# Designing a minibinder against a DinB family protein

The target is a DinB family protein from an Ignavibacteria bacterium.

Target sequence: MQTTTFFRDSLFASLDGLSKEISAFSAEEDLWTTQGQVSNSAGTLALHLIGNMNHFIGSVLGDTGFVRDRAAEFSQRDIPRDVLLFDISETREQVRNTFEQLTNERLDDRYPLSTFGEERTVMNVLLILCTHAAYHLGQVNYLRRTLDRVNNG

Starting binder: MAKSELEEIREDFEEFREDFRNYFERMKSEYEQQYEAYEAGGKEDEEPEKQYERIMKLFEELYEEKLEEMEKFMEAELKKYEKKSDKN

Predicted structure:
């Protein structure tokens, strides 16, 4: 039962989709439009996914040495679009490298951090991360379509 | 004829819900197909069945959690555009 490529391909689809959505914003400034305390801009969501995957996959599973600054993911503003796209492509590379080393046997191992609850396996956390990425990609797509309509109408 | 801005926002949200549901159903279906192929290979061990049940339960829990987050996100978005439309 091969499941590592299942998780890898889902993460790739989310990262490729994120690059596509970030590229498709008609106005670059809309990447950083914020709407109070309950919503994040598309740029913030991209930084969050970059930090999230580089930390929980790259650093924890792939030993990449990435040091996450979660607070910066939510406080940074006005990162140029081409820098976001580069960071997404680098994240994709680290996911690829990690999954080249990740065996199916490791999927049943206990995940080393308790961030997602006690006694989670590596497989459980990968499913959580895949779902998390797909959800935030959907948010980015919604924000792009809505902001493009409002600003151009 | 012409849709209000709020109606368009609701439609964009419904598309988000549908896309997420379709993604989630595809993931579940692909995992089920791998499990069915494994079981058809004559495996007698019960460990894969218990793992399958735990993963399916986790799928359901994650889906419900993200639906709740999605509803809160929509409420905030609708309030923003409702205020924008109240000019009088």
């Amino acid at each position: 039962m091969q499941t590592t490529t299942f998780f890898r391909d889902s993460l790739f689809a989310s990262l490729d989709g994120l690059s596509k959505e970030i590229s498709a914003f008609s106005a670059e400034e809309d990447l950083w439009t914020t709407q109070g305390q309950v919503s994040n801009s598309a740029g913030t969501l991209a930084l969050h996914l970059i930090g999230n995957m580089n930390h929980f996959i790259g650093s924890v599973l792939g030993d990449t040495g990435f040091v996450r600054d979660r607070a910066a993911e939510f406080s940074q503003r006005d990162i140029p679009r081409d820098v976001l796209l580069f960071d997404i492509s680098e994240t994709r590379e680290q996911v690829r490298n990690t999954f080249e080393q990740l065996t199916n046997e490791r999927l049943d191992d206990r995940y080393p951090l308790s961030t997602f609850g006690e006694e989670r396996t590596v497989m459980n956390v990968l499913l959580i991360l895949c779902t998390h990425a797909a959800y935030h990609l959907g948010q980015v797509n919604y924000l792009r379509r809505t902001l493009d309509r409002v600003n151009n109408g | 004829m012409a849709k209000s801005e709020l109606e368009e926002i609701r439609e964009d949200f419904e598309e988000f819900r549908e896309d997420f549901r379709n993604y989630f159903e595809r993931m579940k279906s692909e995992y089920e197909q791998q499990y069915e192929a494994y079981e058809a290979g004559g495996k007698e061990d019960e460990e894969p069945e218990k793992q399958y049940e735990r993963i399916m339960k986790l799928f359901e829990e994650l889906y419900e959690e993200k639906l709740e987050e999605m509803e809160k996100f929509m409420e905030a978005e609708l309030k923003k555009y409702e205020k924008k439309s109240d000019k009088n």

All structures and binding effects described here are computed predictions, not measurements.

## Along both binder helices

Q: What does F16E+F59Y+K66L do to the starting binder, the first parent?

A: Predicted affinity falls sharply. In the parent, F16 rests against target Y135, G138 and Q139, F59 against target L127, and K66 against target Y135. The mutant cannot be placed reliably. Burying a charge at position 16 is a plausible cause, but the mutations are not separated.

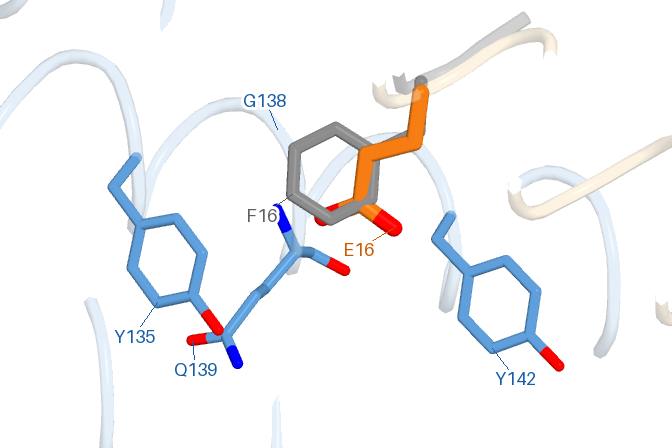
F16E near target Y135, G138, Q139 and Y142, with the old side chain gray, the new one orange and target residues blue. Throughout, dashed lines are the polar contacts of just the one model drawn; the text goes by what most predictions agree on, which may be fewer bonds.

Q: How does Q51H, in helix 2, fare?

A: The modelled interaction gets weaker. Histidine keeps glutamine's contact with target M123 but loses its hydrogen bond to target D108. The flexible amide probably reaches polar partners more easily than a rigid ring does.

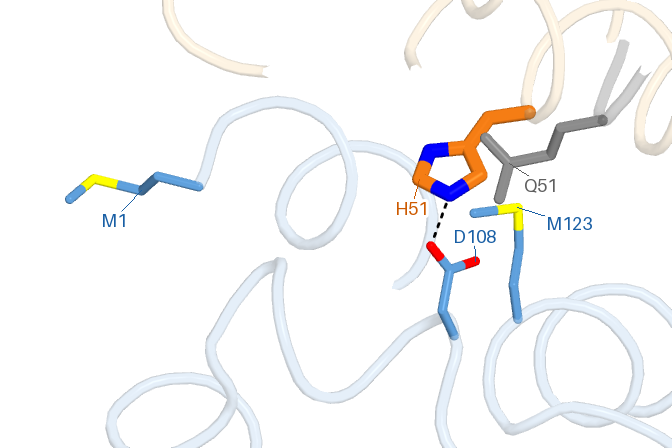
Q51H beside target M1, D108 and M123.

Q: What follows from E30F in helix 1?

A: It is predicted to be severely damaging. Glutamate touches target F6, and phenylalanine adds target M1 and T3. Packing also grows elsewhere, but binder Y23 loses its hydrogen bond to target S10, and binder Q51 leaves target M123. These contacts do not clearly explain so large a drop.

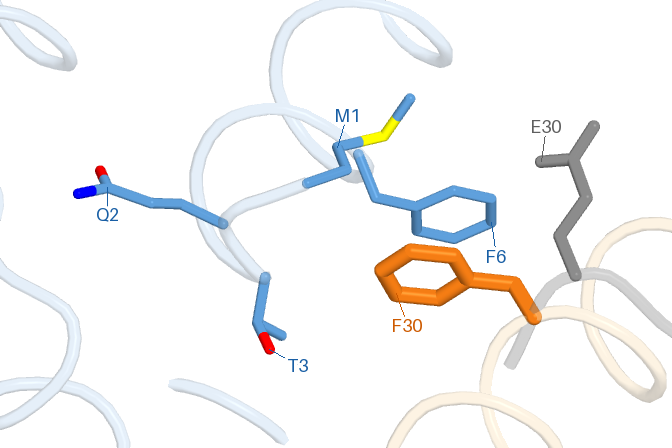
E30F with target M1, Q2, T3 and F6.

Q: How does the complex respond to E8Y+Q51K+L58V?

A: The modelled interface deteriorates greatly, leaving no dependable binding mode. The mutations remove binder E8's salt bridge to target R149, replace the glutamine bonded to target D108, and shorten the leucine lying on target N124 and L127. Any of these could contribute.

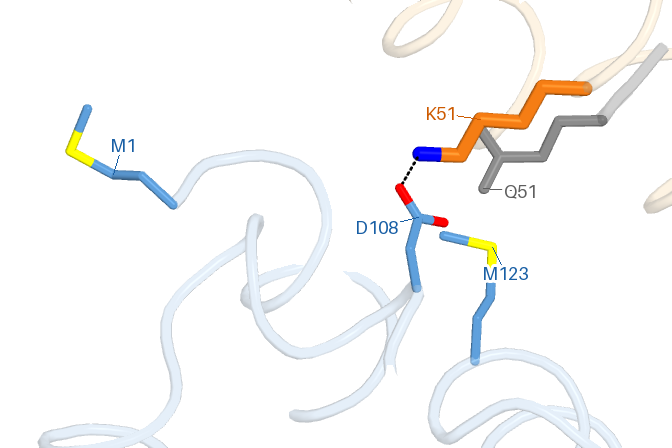
Q51K near target M1, D108 and M123.

Q: What is the effect of M27S+E30L+L62F?

A: It is predicted to destabilize the complex greatly, and the mutant's placement is uncertain. In the parent, M27 and E30 meet target F6, while L62 fits against target L127, I128 and T131. Serine may give up nonpolar packing, and phenylalanine may crowd the leucine's site.

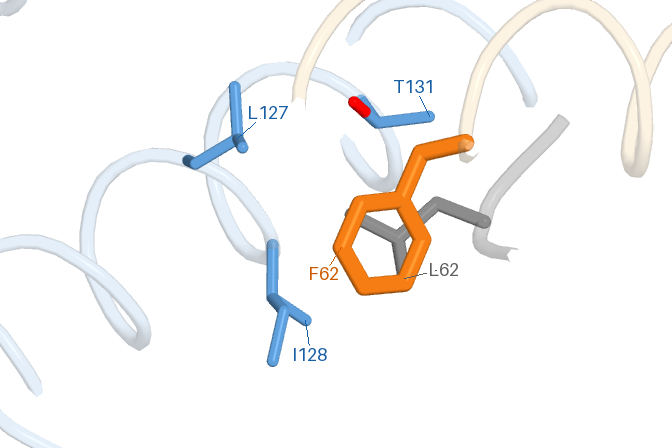
L62F against target L127, I128 and T131.

Q: How does E5Q+Y38H+F59Y compare with the parent?

A: Predicted affinity falls steeply, and no convincing complex emerges. The parent's E5 only grazes target V150, whereas Y38 contacts target M1 and F59 contacts target L127. Both mutants containing F59Y fare badly, hinting that a hydroxyl suits this nonpolar spot poorly, though neither isolates it.

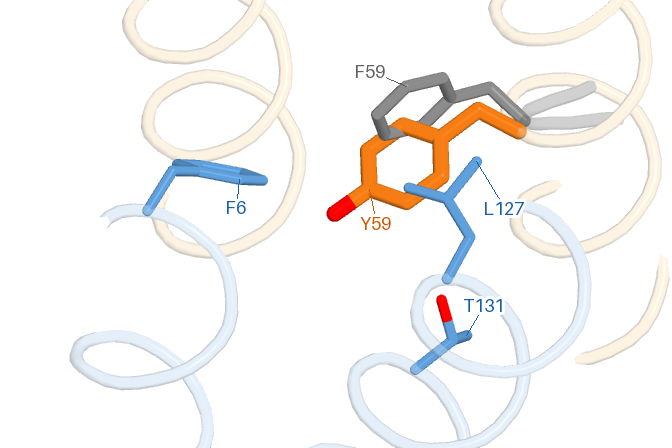
F59Y with target F6, L127 and T131.

Q: What happens with Y23A+Q34E+Q51H?

A: The modelled interaction gets much weaker, with no trustworthy arrangement. Alanine removes a tyrosine that bonds to target S10 and leans on target A134. Q34E puts a charge near the target's N-terminus, and Q51H is already unfavorable alone, so several costs may combine.

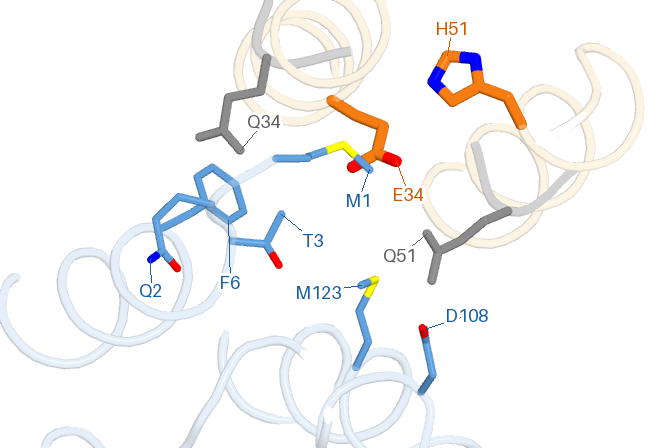
Q51H and Q34E, laid onto the parent's pose, near target M1, T3, F6, D108 and M123.

## Around the target's aromatic residues

Q: What does E8Q+F24L+I55F do?

A: Predicted affinity rises, and this mutant becomes the parent. Where binder I55 contacts target M123, F55 spans target F6, F7, M123 and L127. Binder Q8 still touches target R149 without the salt bridge, and position 24 still just brushes target T131.

Elsewhere, binder Y31 gains a hydrogen bond to target T3, while binder Y23 and Q51 lose theirs to target S10 and D108. Fuller coverage of the hydrophobic patch by F55 is a likely explanation, although no mutant tests it alone.

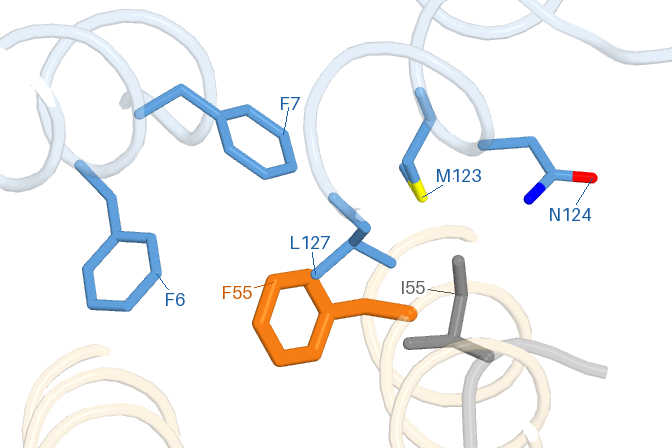
I55F among target F6, F7, M123, N124 and L127.

Q: How does F73W, in helix 2, affect this parent?

A: It is predicted to stabilize the complex and is carried forward. In this parent, F73 only skims target Y135 and Q139. Tryptophan settles against target Q139 and Y142, suggesting that its larger ring closes a gap.

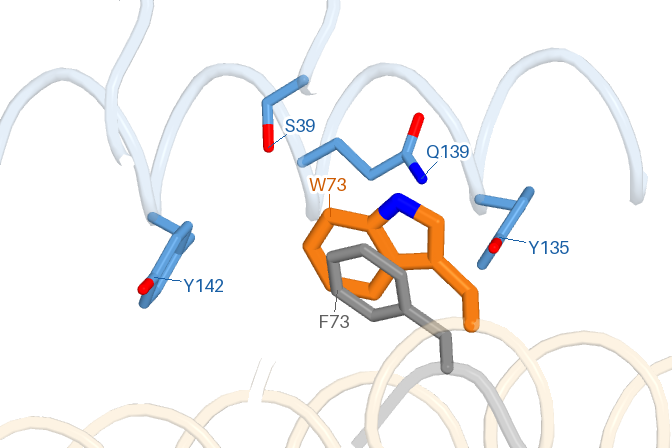
F73W with target S39, Y135, Q139 and Y142.

Q: What comes of Y31F in helix 1?

A: The modelled interface deteriorates. The ring still meets target T3 and F6, but the hydrogen bond to T3 and the contact with target M1 disappear. Binder Q51 and L58 also leave target M123. The hydroxyl appears to help position this end of the binder.

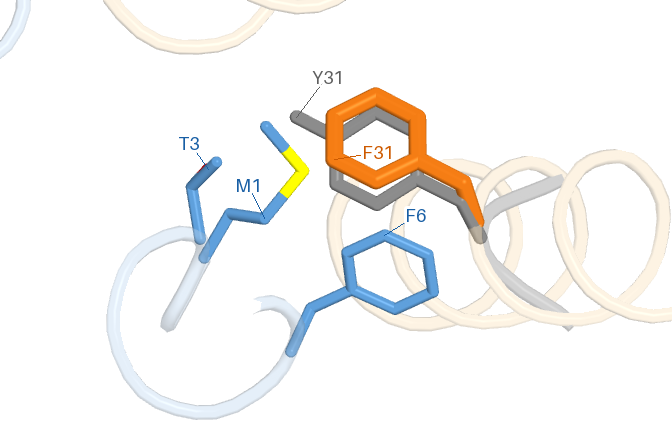
Y31F beside target M1, T3 and F6.

## Helix 2 and the interface rim

Q: How does Q34M+E47R+K50R fare?

A: It is predicted to be tolerated, with essentially no change, and the parent stays. Binder position 34 extends its contact from target F6 to M1 and T3. Positions 47 and 50 have no steady partners in the parent, but R47 forms salt bridges with target E105 and D108, and R50 grazes D108. Losses, including the bond from binder Y31 to target T3, may offset these gains, and exposed salt bridges often add little.

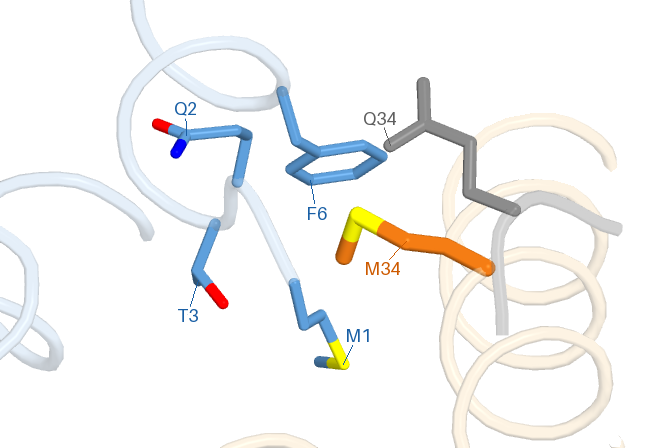
Q34M near target M1, Q2, T3 and F6.

Q: What is the result of Q51H+K66N+K80A?

A: Predicted affinity falls. The parent's Q51 now hydrogen-bonds to target T3 and the backbone of target N104, and histidine exchanges these for a bond to target D108. Binder position 66 switches from packing against target T131 to bonding with it. Binder A80 meets target G36, where lysine brushes Q37 and V38. Losing glutamine's bonds is a plausible cost.

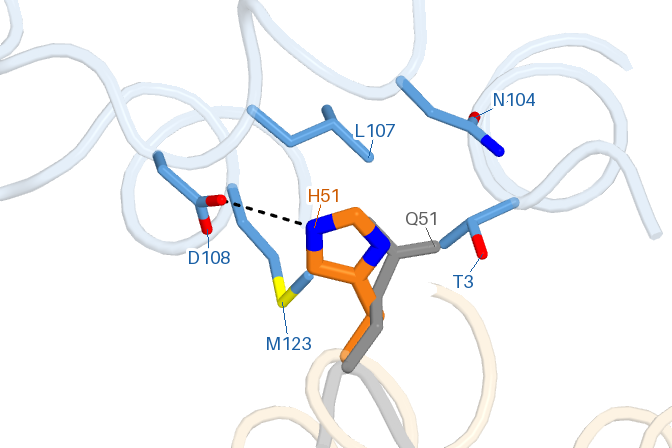
Q51H with target T3, N104, L107, D108 and M123.

Q: What does Q51Y+L62M+E77D do?

A: It is predicted to be highly damaging. Binder Y51 keeps the backbone bond to target N104 but not the bond to target T3. M62 lacks leucine's contact with target I128, and the shorter D77 loses glutamate's hydrogen bond to target S39. Even conservative swaps may spoil shape and reach, though their separate costs are unknown.

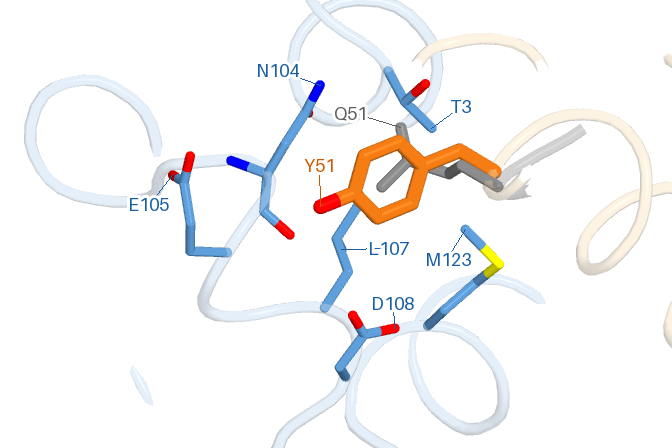
Q51Y among target T3, N104, L107, D108 and M123.

Q: How does the complex respond to R54Y+F55Y+K84M?

A: The modelled interaction gets far weaker, and the binder shifts. Position 54 trades its salt bridge with target D108 for a hydrogen bond to target R120. Position 55 leaves target F6, F7 and L127 for N124, while M84 picks up target V150. The lost charge pair and a hydroxyl at the hydrophobic patch could both drive the shift.

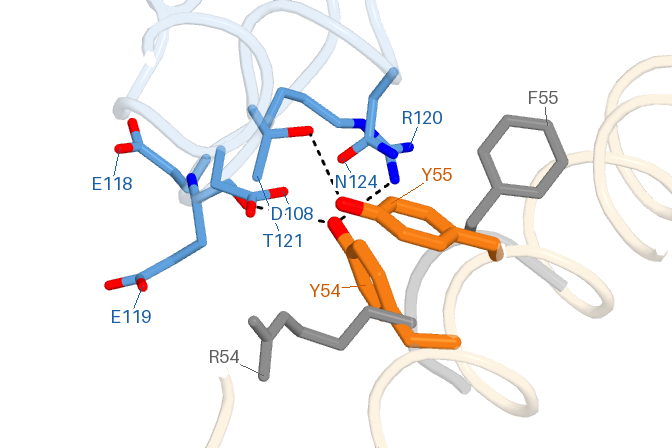
F55Y and R54Y, with the parent laid onto the new pose, near target D108, R120 and N124.

Q: What does K66N do alone?

A: Predicted affinity is about unchanged, and the parent is kept. Lysine's packing against target T131 gives way to a hydrogen bond with it, apparently an even trade. This points to Q51H or K80A as the cost in the earlier combination.

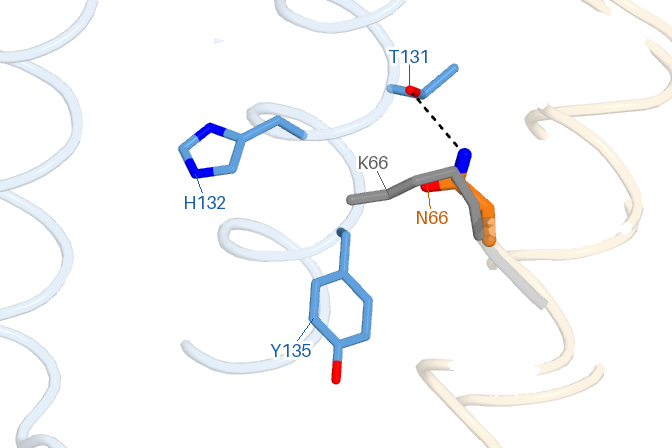
K66N beside target T131, H132 and Y135.

Q: What is the effect of F55R?

A: It is predicted to destabilize the complex severely, and the binder finds no reliable position. The parent's phenylalanine lies against target F6, F7 and L127. These nonpolar residues probably cannot compensate for stripping water from a charged arginine.

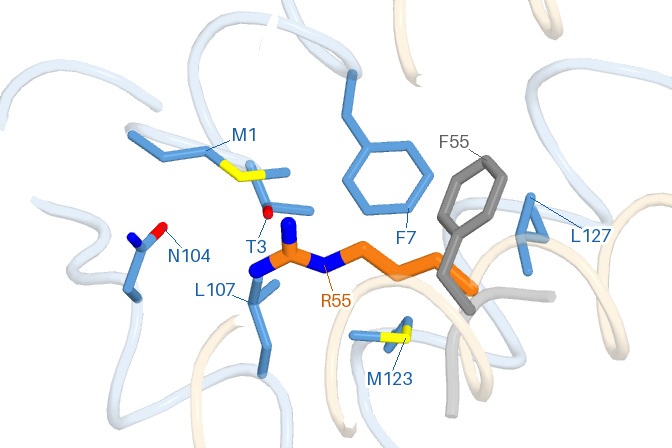
F55R, laid onto the parent's pose, near target F7, L107, M123 and L127.

Q: How does M74K fare?

A: The modelled interface deteriorates, although neither side chain has a steady target contact. Binder F13 loses target Y142, W73 loses target Q139, and Q51 loses its bond to target N104, while binder E77 gains contacts. The effect seems indirect, perhaps because methionine supports the packing of the binder's own helices.

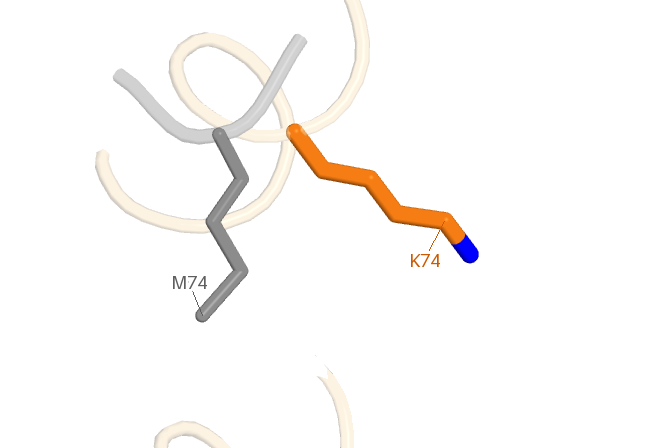
M74K, with no target residue close enough to be drawn.

## The whole interface

The best design carries E8Q+F24L+I55F+F73W, and its predicted binding is far better than that of the starting binder.

Final binder: MAKSELEQIREDFEEFREDFRNYLERMKSEYEQQYEAYEAGGKEDEEPEKQYERFMKLFEELYEEKLEEMEKWMEAELKKYEKKSDKN

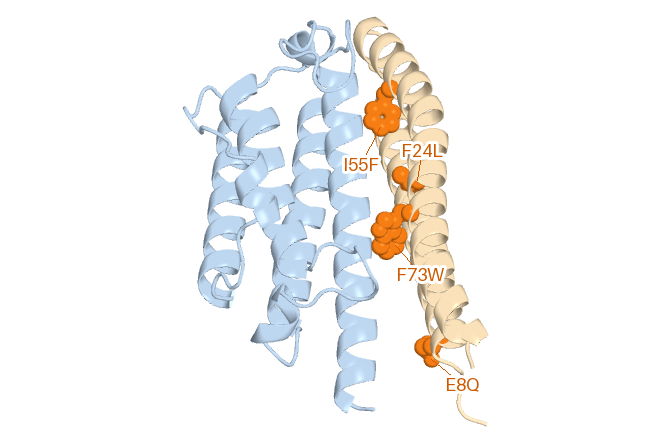
The final complex, with the target pale blue, the binder pale orange and side chains that differ from the start as orange spheres.

The predictions favor a largely nonpolar binder face, with phenylalanine at 55 against target F6, F7 and L127, and tryptophan at 73 against target Q139 and Y142. Between them, binder F16, F20, L58, L62 and M70 cover the target helix from M123 to Q139, though none is tested alone.

Around this face, they favor well-placed polar groups: tyrosine at 31 for target T3, and glutamine at 51 for target T3 and N104. Arginine at 54 for target D108 and glutamate at 77 for target S39 have support only from combined mutations. Position 66 accepts lysine or asparagine.

The predictions argue against arginine at 55, lysine at 74, phenylalanine at 30 and, less certainly, a charge at 16 or a hydroxyl at 55 or 59. Extra contacts at the rim do not by themselves raise predicted affinity.